The target, a GntR family transcriptional regulator from Alphaproteobacteria (possibly a single domain of it): MYDHLSDLAQRLGRHMAEHSPKGLPTHFGDELLEAFPQESRKTLGMALAELEADGLVTLSRVLGPHLPRVRTTVELFIASDPAITGHDPVEDSVVLARLLLDQPELGGNARKLEEAAGWERRRFNPAFALLIPCVHDGRVRKSLQDDYPTMGILLADEDLVELRRYVQRTSQ

The starting design, a 74-residue minibinder: NKISSSDFFSKEELRKMAKYVRKMLEKYKKVKIVKVILEPVSPNVLYVDYLDENGKRGKAEFYPERGVVVEENQ

The two are predicted to dock like this:
């Protein structure tokens, strides 16, 4: 977790990453008051603002005496997962990119790609999410589901070029 | 599946929710709201479009279970 964050912000970010099932962006709100009963709405709100400033969460104002609605981002997992899971989502994303460069058809079904990597979903999803921006949005499958960042990506030649470039700039 | 606004809430329920959301917006934004439009997207969340007395438009989400309005940044 980033050293410049306050102790409360670091603990809050770790808590949310630990309670984000499947390694997907997850929403939090007033239940954080119960998880941190020694803190006020104001002190948690300030810690959440620290996290938002670093892009680890996004906040939406809730009308009334409430914590903001919190949505975690993949950056939160990047910052916390080496300490939580022992895995680095950035390094893992390079592994997935290499699998896709070797067998692009695996991208068409996220479950098949996950099986090819041999990882638990909690490890897989943050890494997979890092690759989605490398793919043209029109080739990222959009469906209502909560198991993967997308059900699949339909890789065209230009997406494969972008994945190769991603591997080059990220792995060395 | 195609989902219409009538799949989740009755017309009366939508009217009551719109009145409640208007009150919440007026109370916490301290401005009169002249129009509220609700679009149910699931049993648990409705999109809100609103127009205030100064002609300013805004967007939010309404969560009927807890009765909370979550603003979209403008």
């Amino acid at each position: 977790m980033y050293d410049h964050l306050s102790d409360l912000a670091q603990r809050l970010g770790r808590h949310m990453a630990e309670h984000s099932p499947k390694g997907l962006p997850t929403h939090f709100g007033d239940e954080l008051l119960e998880a941190f009963p020694q803190e006020s709405r104001k002190t948690l709100g300030m810690a959440l603002a620290e996290l938002e400033a670093d892009g680890l969460v996004t906040l939406s104002r809730v009308l009334g005496p409430h914590l903001p609605r919190v949505r975690t981002t993949v950056e939160l997992f990047i910052a916390s997962d080496p300490a939580i899971t022992g895995h680095d989502p950035v390094e893992d994303s390079v592994v997935l990119a290499r699998l896709l460069l070797d067998q692009p058809e695996l991208g068409g079904n996220a479950r098949k790609l996950e099986e090819a990597a041999g990882w638990e979903r909690r490890r897989f999803n943050p890494a997979f999410a890092l690759l989605i921006p490398c793919v043209h949005d029109g080739r990222v499958r959009k469906s209502l589901q909560d198991d993967y960042p997308t059900m699949g990506i339909l890789l065209a030649d230009e997406d494969l070029v972008e994945l190769r470039r991603y591997v080059q700039r990220t792995s060395q | 599946n195609k989902i219409s606004s009538s799949d989740f809430f009755s017309k009366e329920e939508l009217r009551k929710m719109a009145k409640y959301v208007r009150k919440m917006l007026e109370k916490y934004k301290k401005v009169k709201i002249v129009k509220v439009i609700l679009e149910p997207v699931s049993p648990n969340v409705l999109y809100v479009d609103y127009l205030d007395e100064n002609g300013k438009r805004g967007k939010a989400e309404f969560y009927p279970e807890r009765g909370v309005v979550v603003e979209e940044n403008q």

The site centred on the target's Ser60–Val62 strand, the following loop at Leu63 and Gly64, and nearby Arg69. The binder's fourth strand paired with this edge through backbone hydrogen bonds, while its third strand reached Arg69 and Tyr28 of its helix rested on the loop. All structures and binding changes here came from a computational model, and none was measured.

The first design combined V68L and E71R. Binder Val68 had packed on target Val62, while Glu71 had paired with the backbone of target Arg61, formed a salt bridge with its side chain and touched Leu63. The model judged it far less likely to bind than the start, and found no reliable pose. Placing arginine opposite arginine plausibly turned attraction into repulsion, though V68L may have contributed.

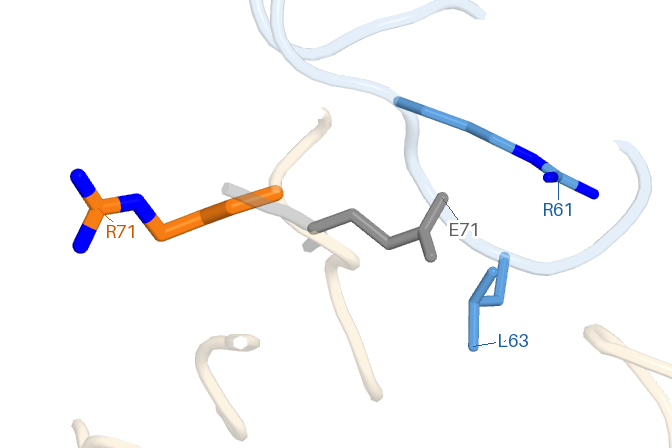
E71R laid onto the starting pose beside target Arg61 and Leu63, with the old side chain gray, the new one orange and target residues blue. These views use one predicted model apiece and draw its polar contacts as dashes; the text goes by what most predictions agree on, which may be fewer bonds.

Next came L25M and N73A. Helix residue Leu25 had only grazed target Leu63, and loop residue Asn73 had brushed target Leu59. This design came out far behind in the prediction, with no dependable placement. Such faint contacts did not explain the drop.

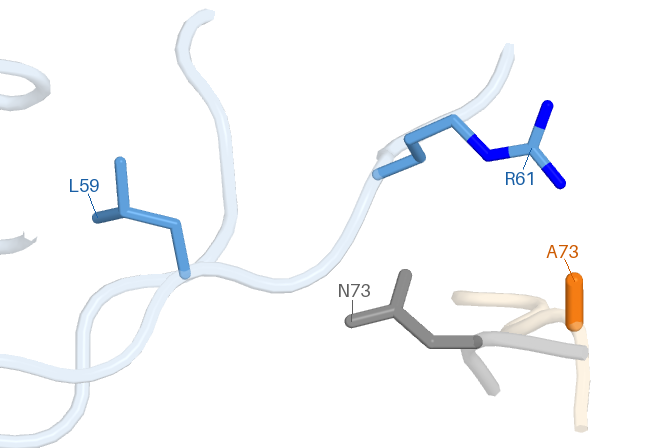
N73A near target Leu59 and Arg61.

Y63L and E71W replaced the third-strand tyrosine that hydrogen-bonded to target Arg69 and the glutamate facing target Arg61. Predicted binding was much weaker, and the pose was uncertain. Neither new side chain could accept a hydrogen bond as the old ones did, which probably left both arginines poorly served.

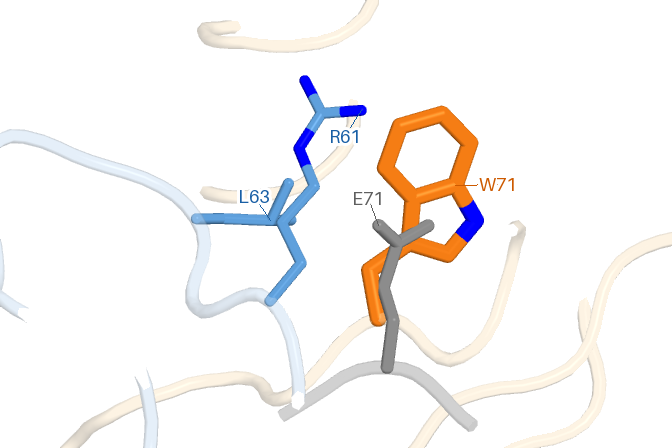
E71W beside target Arg61 and Leu63.

E61D and Y63R changed both third-strand partners of target Arg69: the salt-bridging Glu61 and the hydrogen-bonding Tyr63. The design fell behind the start in the prediction and could not be placed confidently. Aspartate kept the charge with less reach, and the added arginine may have repelled the target's.

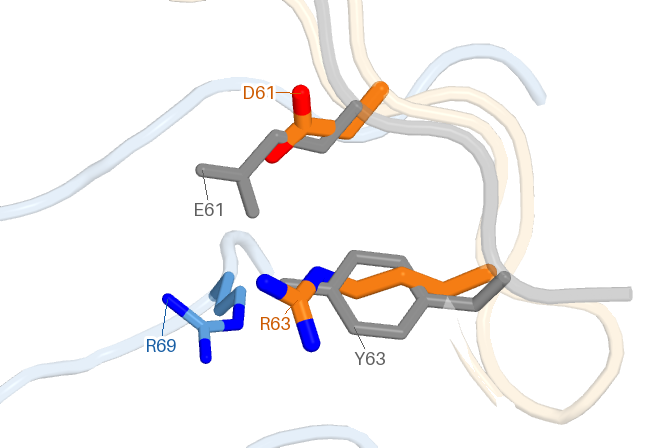
Y63R and E61D around target Arg69.

V70A came with E71Q. Binder Val70 had sat against the target's Ser60, Val62 and Arg69, next to Glu71's salt bridge with Arg61. By the model, binding became far less likely. No clear pose emerged, but lost packing from the smaller alanine and lost charge from the glutamine were both plausible causes.

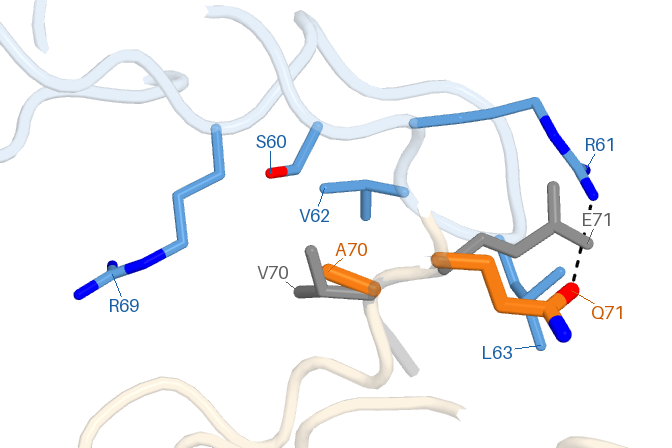
V70A and E71Q against target Ser60–Leu63 and Arg69.

Y63L returned alongside R66M, exchanging the tyrosine bonded to target Arg69 and the fourth-strand arginine that paired with target Asp30. This design was predicted to bind more weakly, without a settled pose. Hydrophobic side chains probably made poor partners for those charged groups.

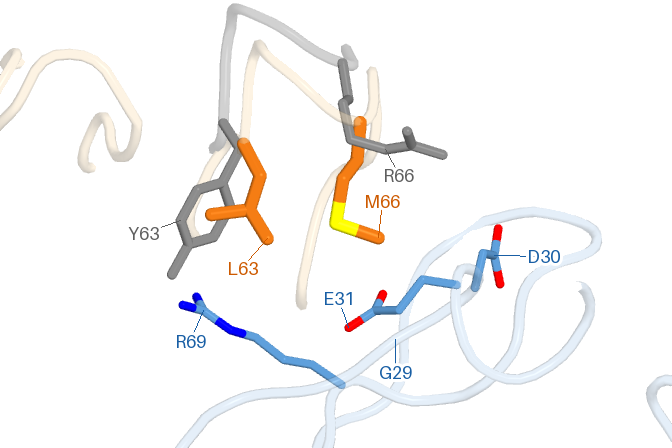
Y63L and R66M with target Gly29–Glu31 and Arg69.

V70I and E71F enlarged the valine lying on target Ser60, Val62 and Arg69 and put an aromatic ring in place of the glutamate at target Arg61. The prediction put it far behind, with no trustworthy arrangement. As in the other Glu71 edits, the negative charge was gone, and isoleucine may also have crowded the strand pairing.

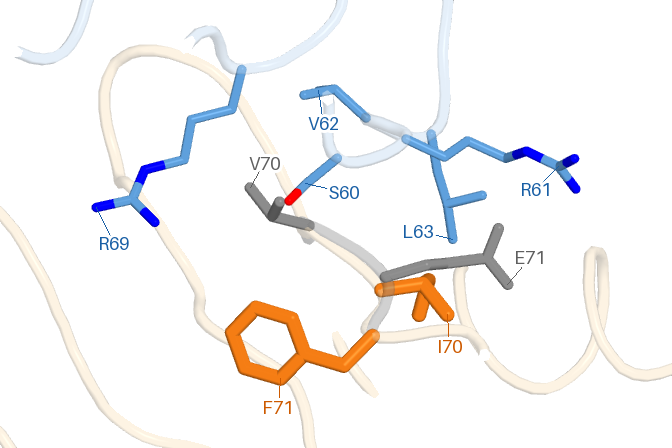
V70I and E71F facing target Ser60–Leu63 and Arg69.

E61K and V70I altered two binder residues touching target Arg69, one by a salt bridge and one by packing. Binding was predicted to be much weaker, and the model again settled on no pose. Lysine facing arginine was a likely liability, though the share due to isoleucine remained unknown.

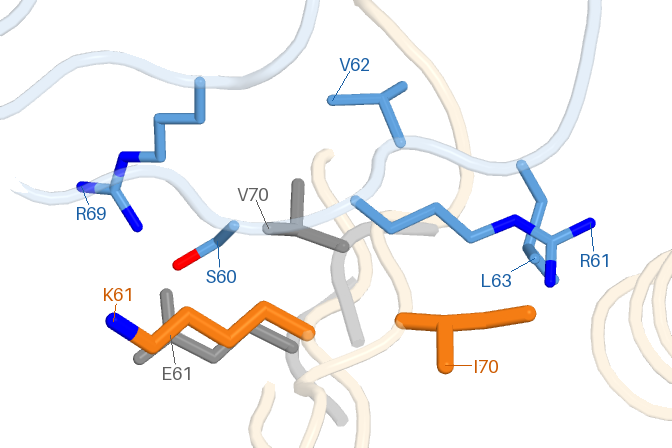
V70I and E61K laid onto the starting pose, near target Ser60–Leu63 and Arg69.

In the helix, M24F and L25E replaced neighbours that had each only skimmed target Leu63. The design was far less likely to bind, by the model, and lacked a credible pose. A charge at position 25 may have disturbed the helix's hydrophobic packing, although the earlier design with methionine there had also fared badly.

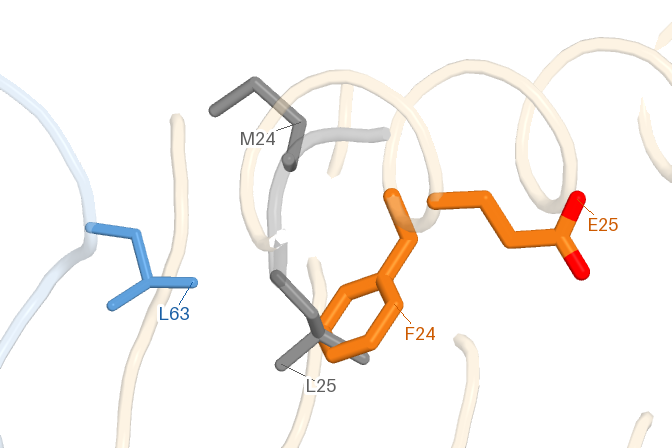
L25E and M24F laid onto the starting pose near target Leu63.

V31I and E65K changed two binder loop residues, neither in consistent contact with the target. This design came out ahead in the prediction and became the current lead, carrying both edits forward. The new residues made no steady contact either, but binder Met24 now packed on target Leu63. Lysine might have suited the target's acidic Asp30 and Glu31 from a distance, but the contacts did not establish a cause.

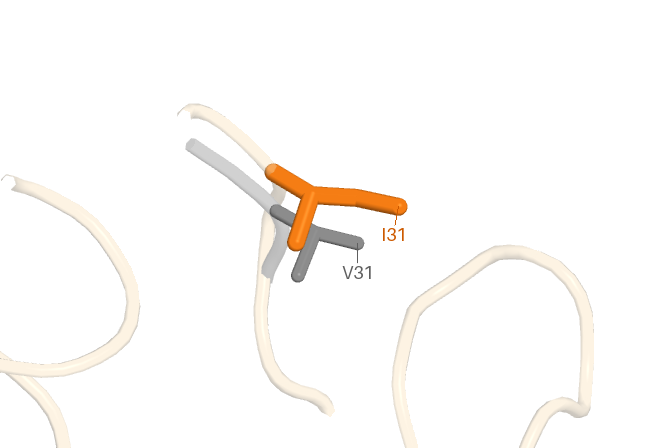
V31I, with no target residue close enough to be drawn.

On that lead, K23G and M24Q replaced a helix lysine with no regular target contact and the methionine resting on target Leu63. The model rated binding far less likely than for the current lead and gave no firm pose. Glycine tends to destabilize helices, which offered one explanation, but its effect could not be separated from glutamine's.

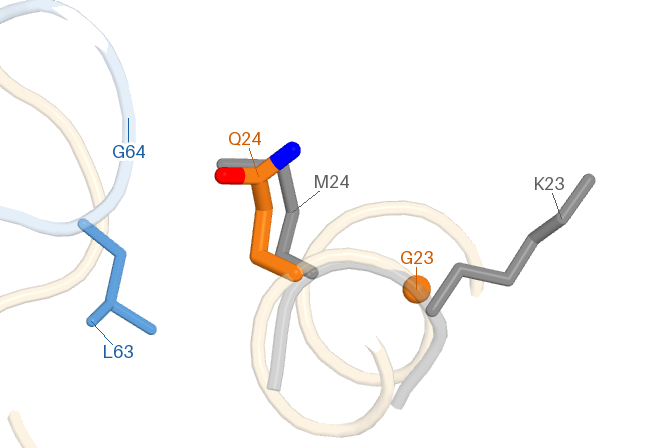
M24Q and K23G near target Leu63 and Gly64.

E61P and Y63F revisited the binder's salt bridge and hydrogen bond to target Arg69. The result was predicted to bind more weakly than the current lead. Phe63 still packed on that arginine, but Pro61 made no lasting contact. Binder Met24 and Leu25 left target Leu63, and Tyr28 lost a backbone hydrogen bond to target Arg61. New contacts, from binder Tyr28, Lys29 and Arg66 to target Pro65, Leu63 and the His27 backbone respectively, apparently did not compensate. Losing the polar grip on Arg69 probably mattered, and proline also suits strands poorly.

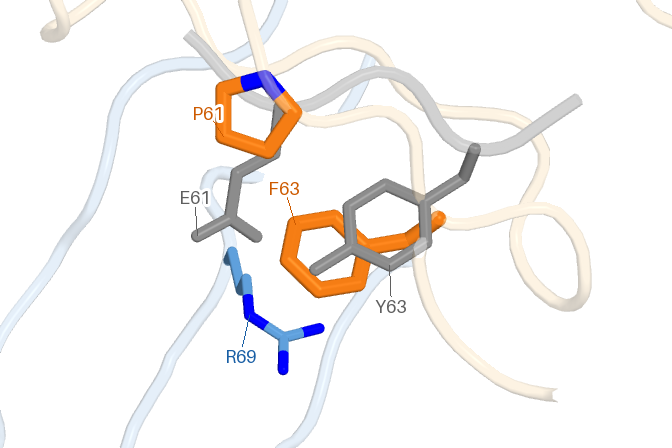
Y63F and E61P beside target Arg69.

L25K and K35E changed a leucine that packed on target Leu63 in the current lead and a first-strand lysine without steady target contact. In the prediction the design trailed by a wide margin, with its position unresolved. Every design replacing Leu25 had now dropped sharply, suggesting that leucine's particular shape mattered, perhaps within the binder itself.

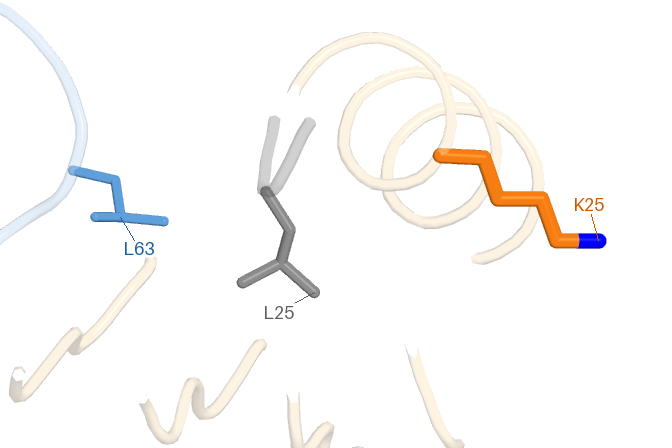
L25K laid onto the current lead's pose near target Leu63.

V68Q and V69I lay in the pairing strand. Binder Val68 had packed on target Val62 and His66, while Val69 had touched target Leu63 and paired with its backbone. Predicted binding was essentially unchanged, so the current lead stayed. Gln68 kept the Val62 contact and hydrogen-bonded to target Asp30 and His66, and Ile69 behaved as valine had. Binder Arg66 gained a salt bridge to target Glu31, but Glu61 lost its bridge to target Arg69 and Met24 left target Leu63. These and other small gains and losses seemed to cancel.

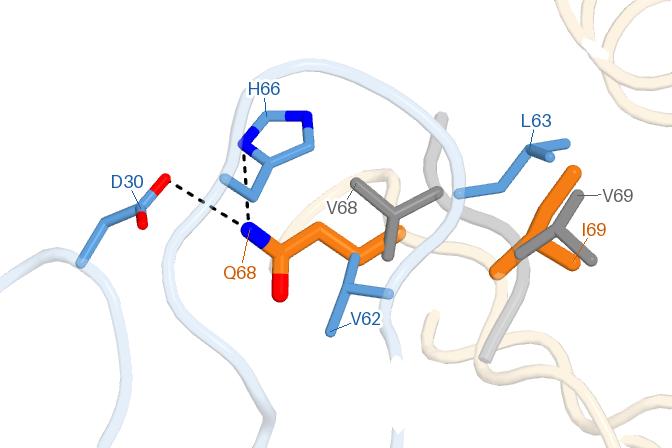
V68Q and V69I with target Asp30, Val62, Leu63 and His66.

M24E and R66H replaced the methionine on target Leu63 and an arginine that had no stable target contact in the current lead. This design was predicted to bind much more tightly and took over as lead. The pose shifted: binder His66 packed on target Phe28 and Glu31, Glu24 only grazed target Leu63 and Gly64, and Val41 and Tyr47 reached target Leu144. Binder Leu25 left the target's loop, and Tyr28 traded its Gly64 contact and backbone hydrogen bond for packing on target Arg61. The broader hydrophobic contact probably helped, though neither edit could be credited alone. Evidently the methionine's packing had been dispensable.

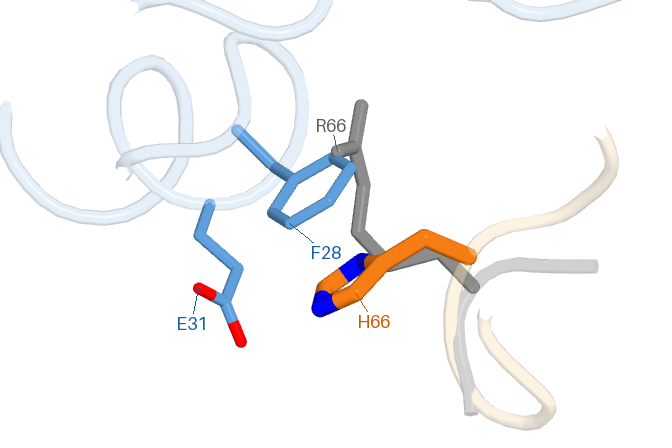
R66H beside target Phe28 and Glu31, with the old binder laid onto the new pose.

That design, carrying M24E, V31I, E65K and R66H, was the best overall and came out far ahead of the start, with a confidently predicted interface: NKISSSDFFSKEELRKMAKYVRKELEKYKKIKIVKVILEPVSPNVLYVDYLDENGKRGKAEFYPKHGVVVEENQ

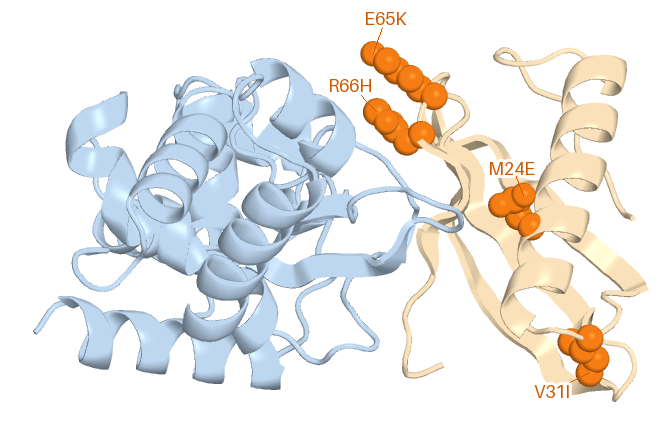
The final complex, with the target pale blue, the binder pale orange and side chains differing from the start as orange spheres.

The predictions favored a binder strand paired with the target's Arg61–Leu63 edge and lined with compact hydrophobic side chains. In the final pose that pairing had slipped by one residue: binder Val68 and Val70 bonded to the backbones of target Leu63 and Arg61, while Val69 packed on target Ser60 and Arg69.

The target's arginines favored acidic and hydrogen-bonding partners. Binder Glu61 bridged target Arg69 and Arg71, Glu71 engaged target Ser60 and Arg69, Glu72 took over target Arg61, and Tyr63 offered its hydroxyl to target Arg69 and its ring to Phe28. Around this core, the model favored an aromatic at binder position 28 over target Arg61 and Leu63, Lys65 against target Glu31, and His66 on target Phe28 and Glu31. Binder Val41, Val45 and Tyr47 supplied hydrophobic cover for target Leu144.

The predictions argued against placing positive charge opposite the arginines, removing the binder's Glu61, Tyr63 or Glu71, resizing Val70, replacing Leu25, or putting glycine in the helix. Since every edit came paired with another, these were patterns across designs rather than isolated effects.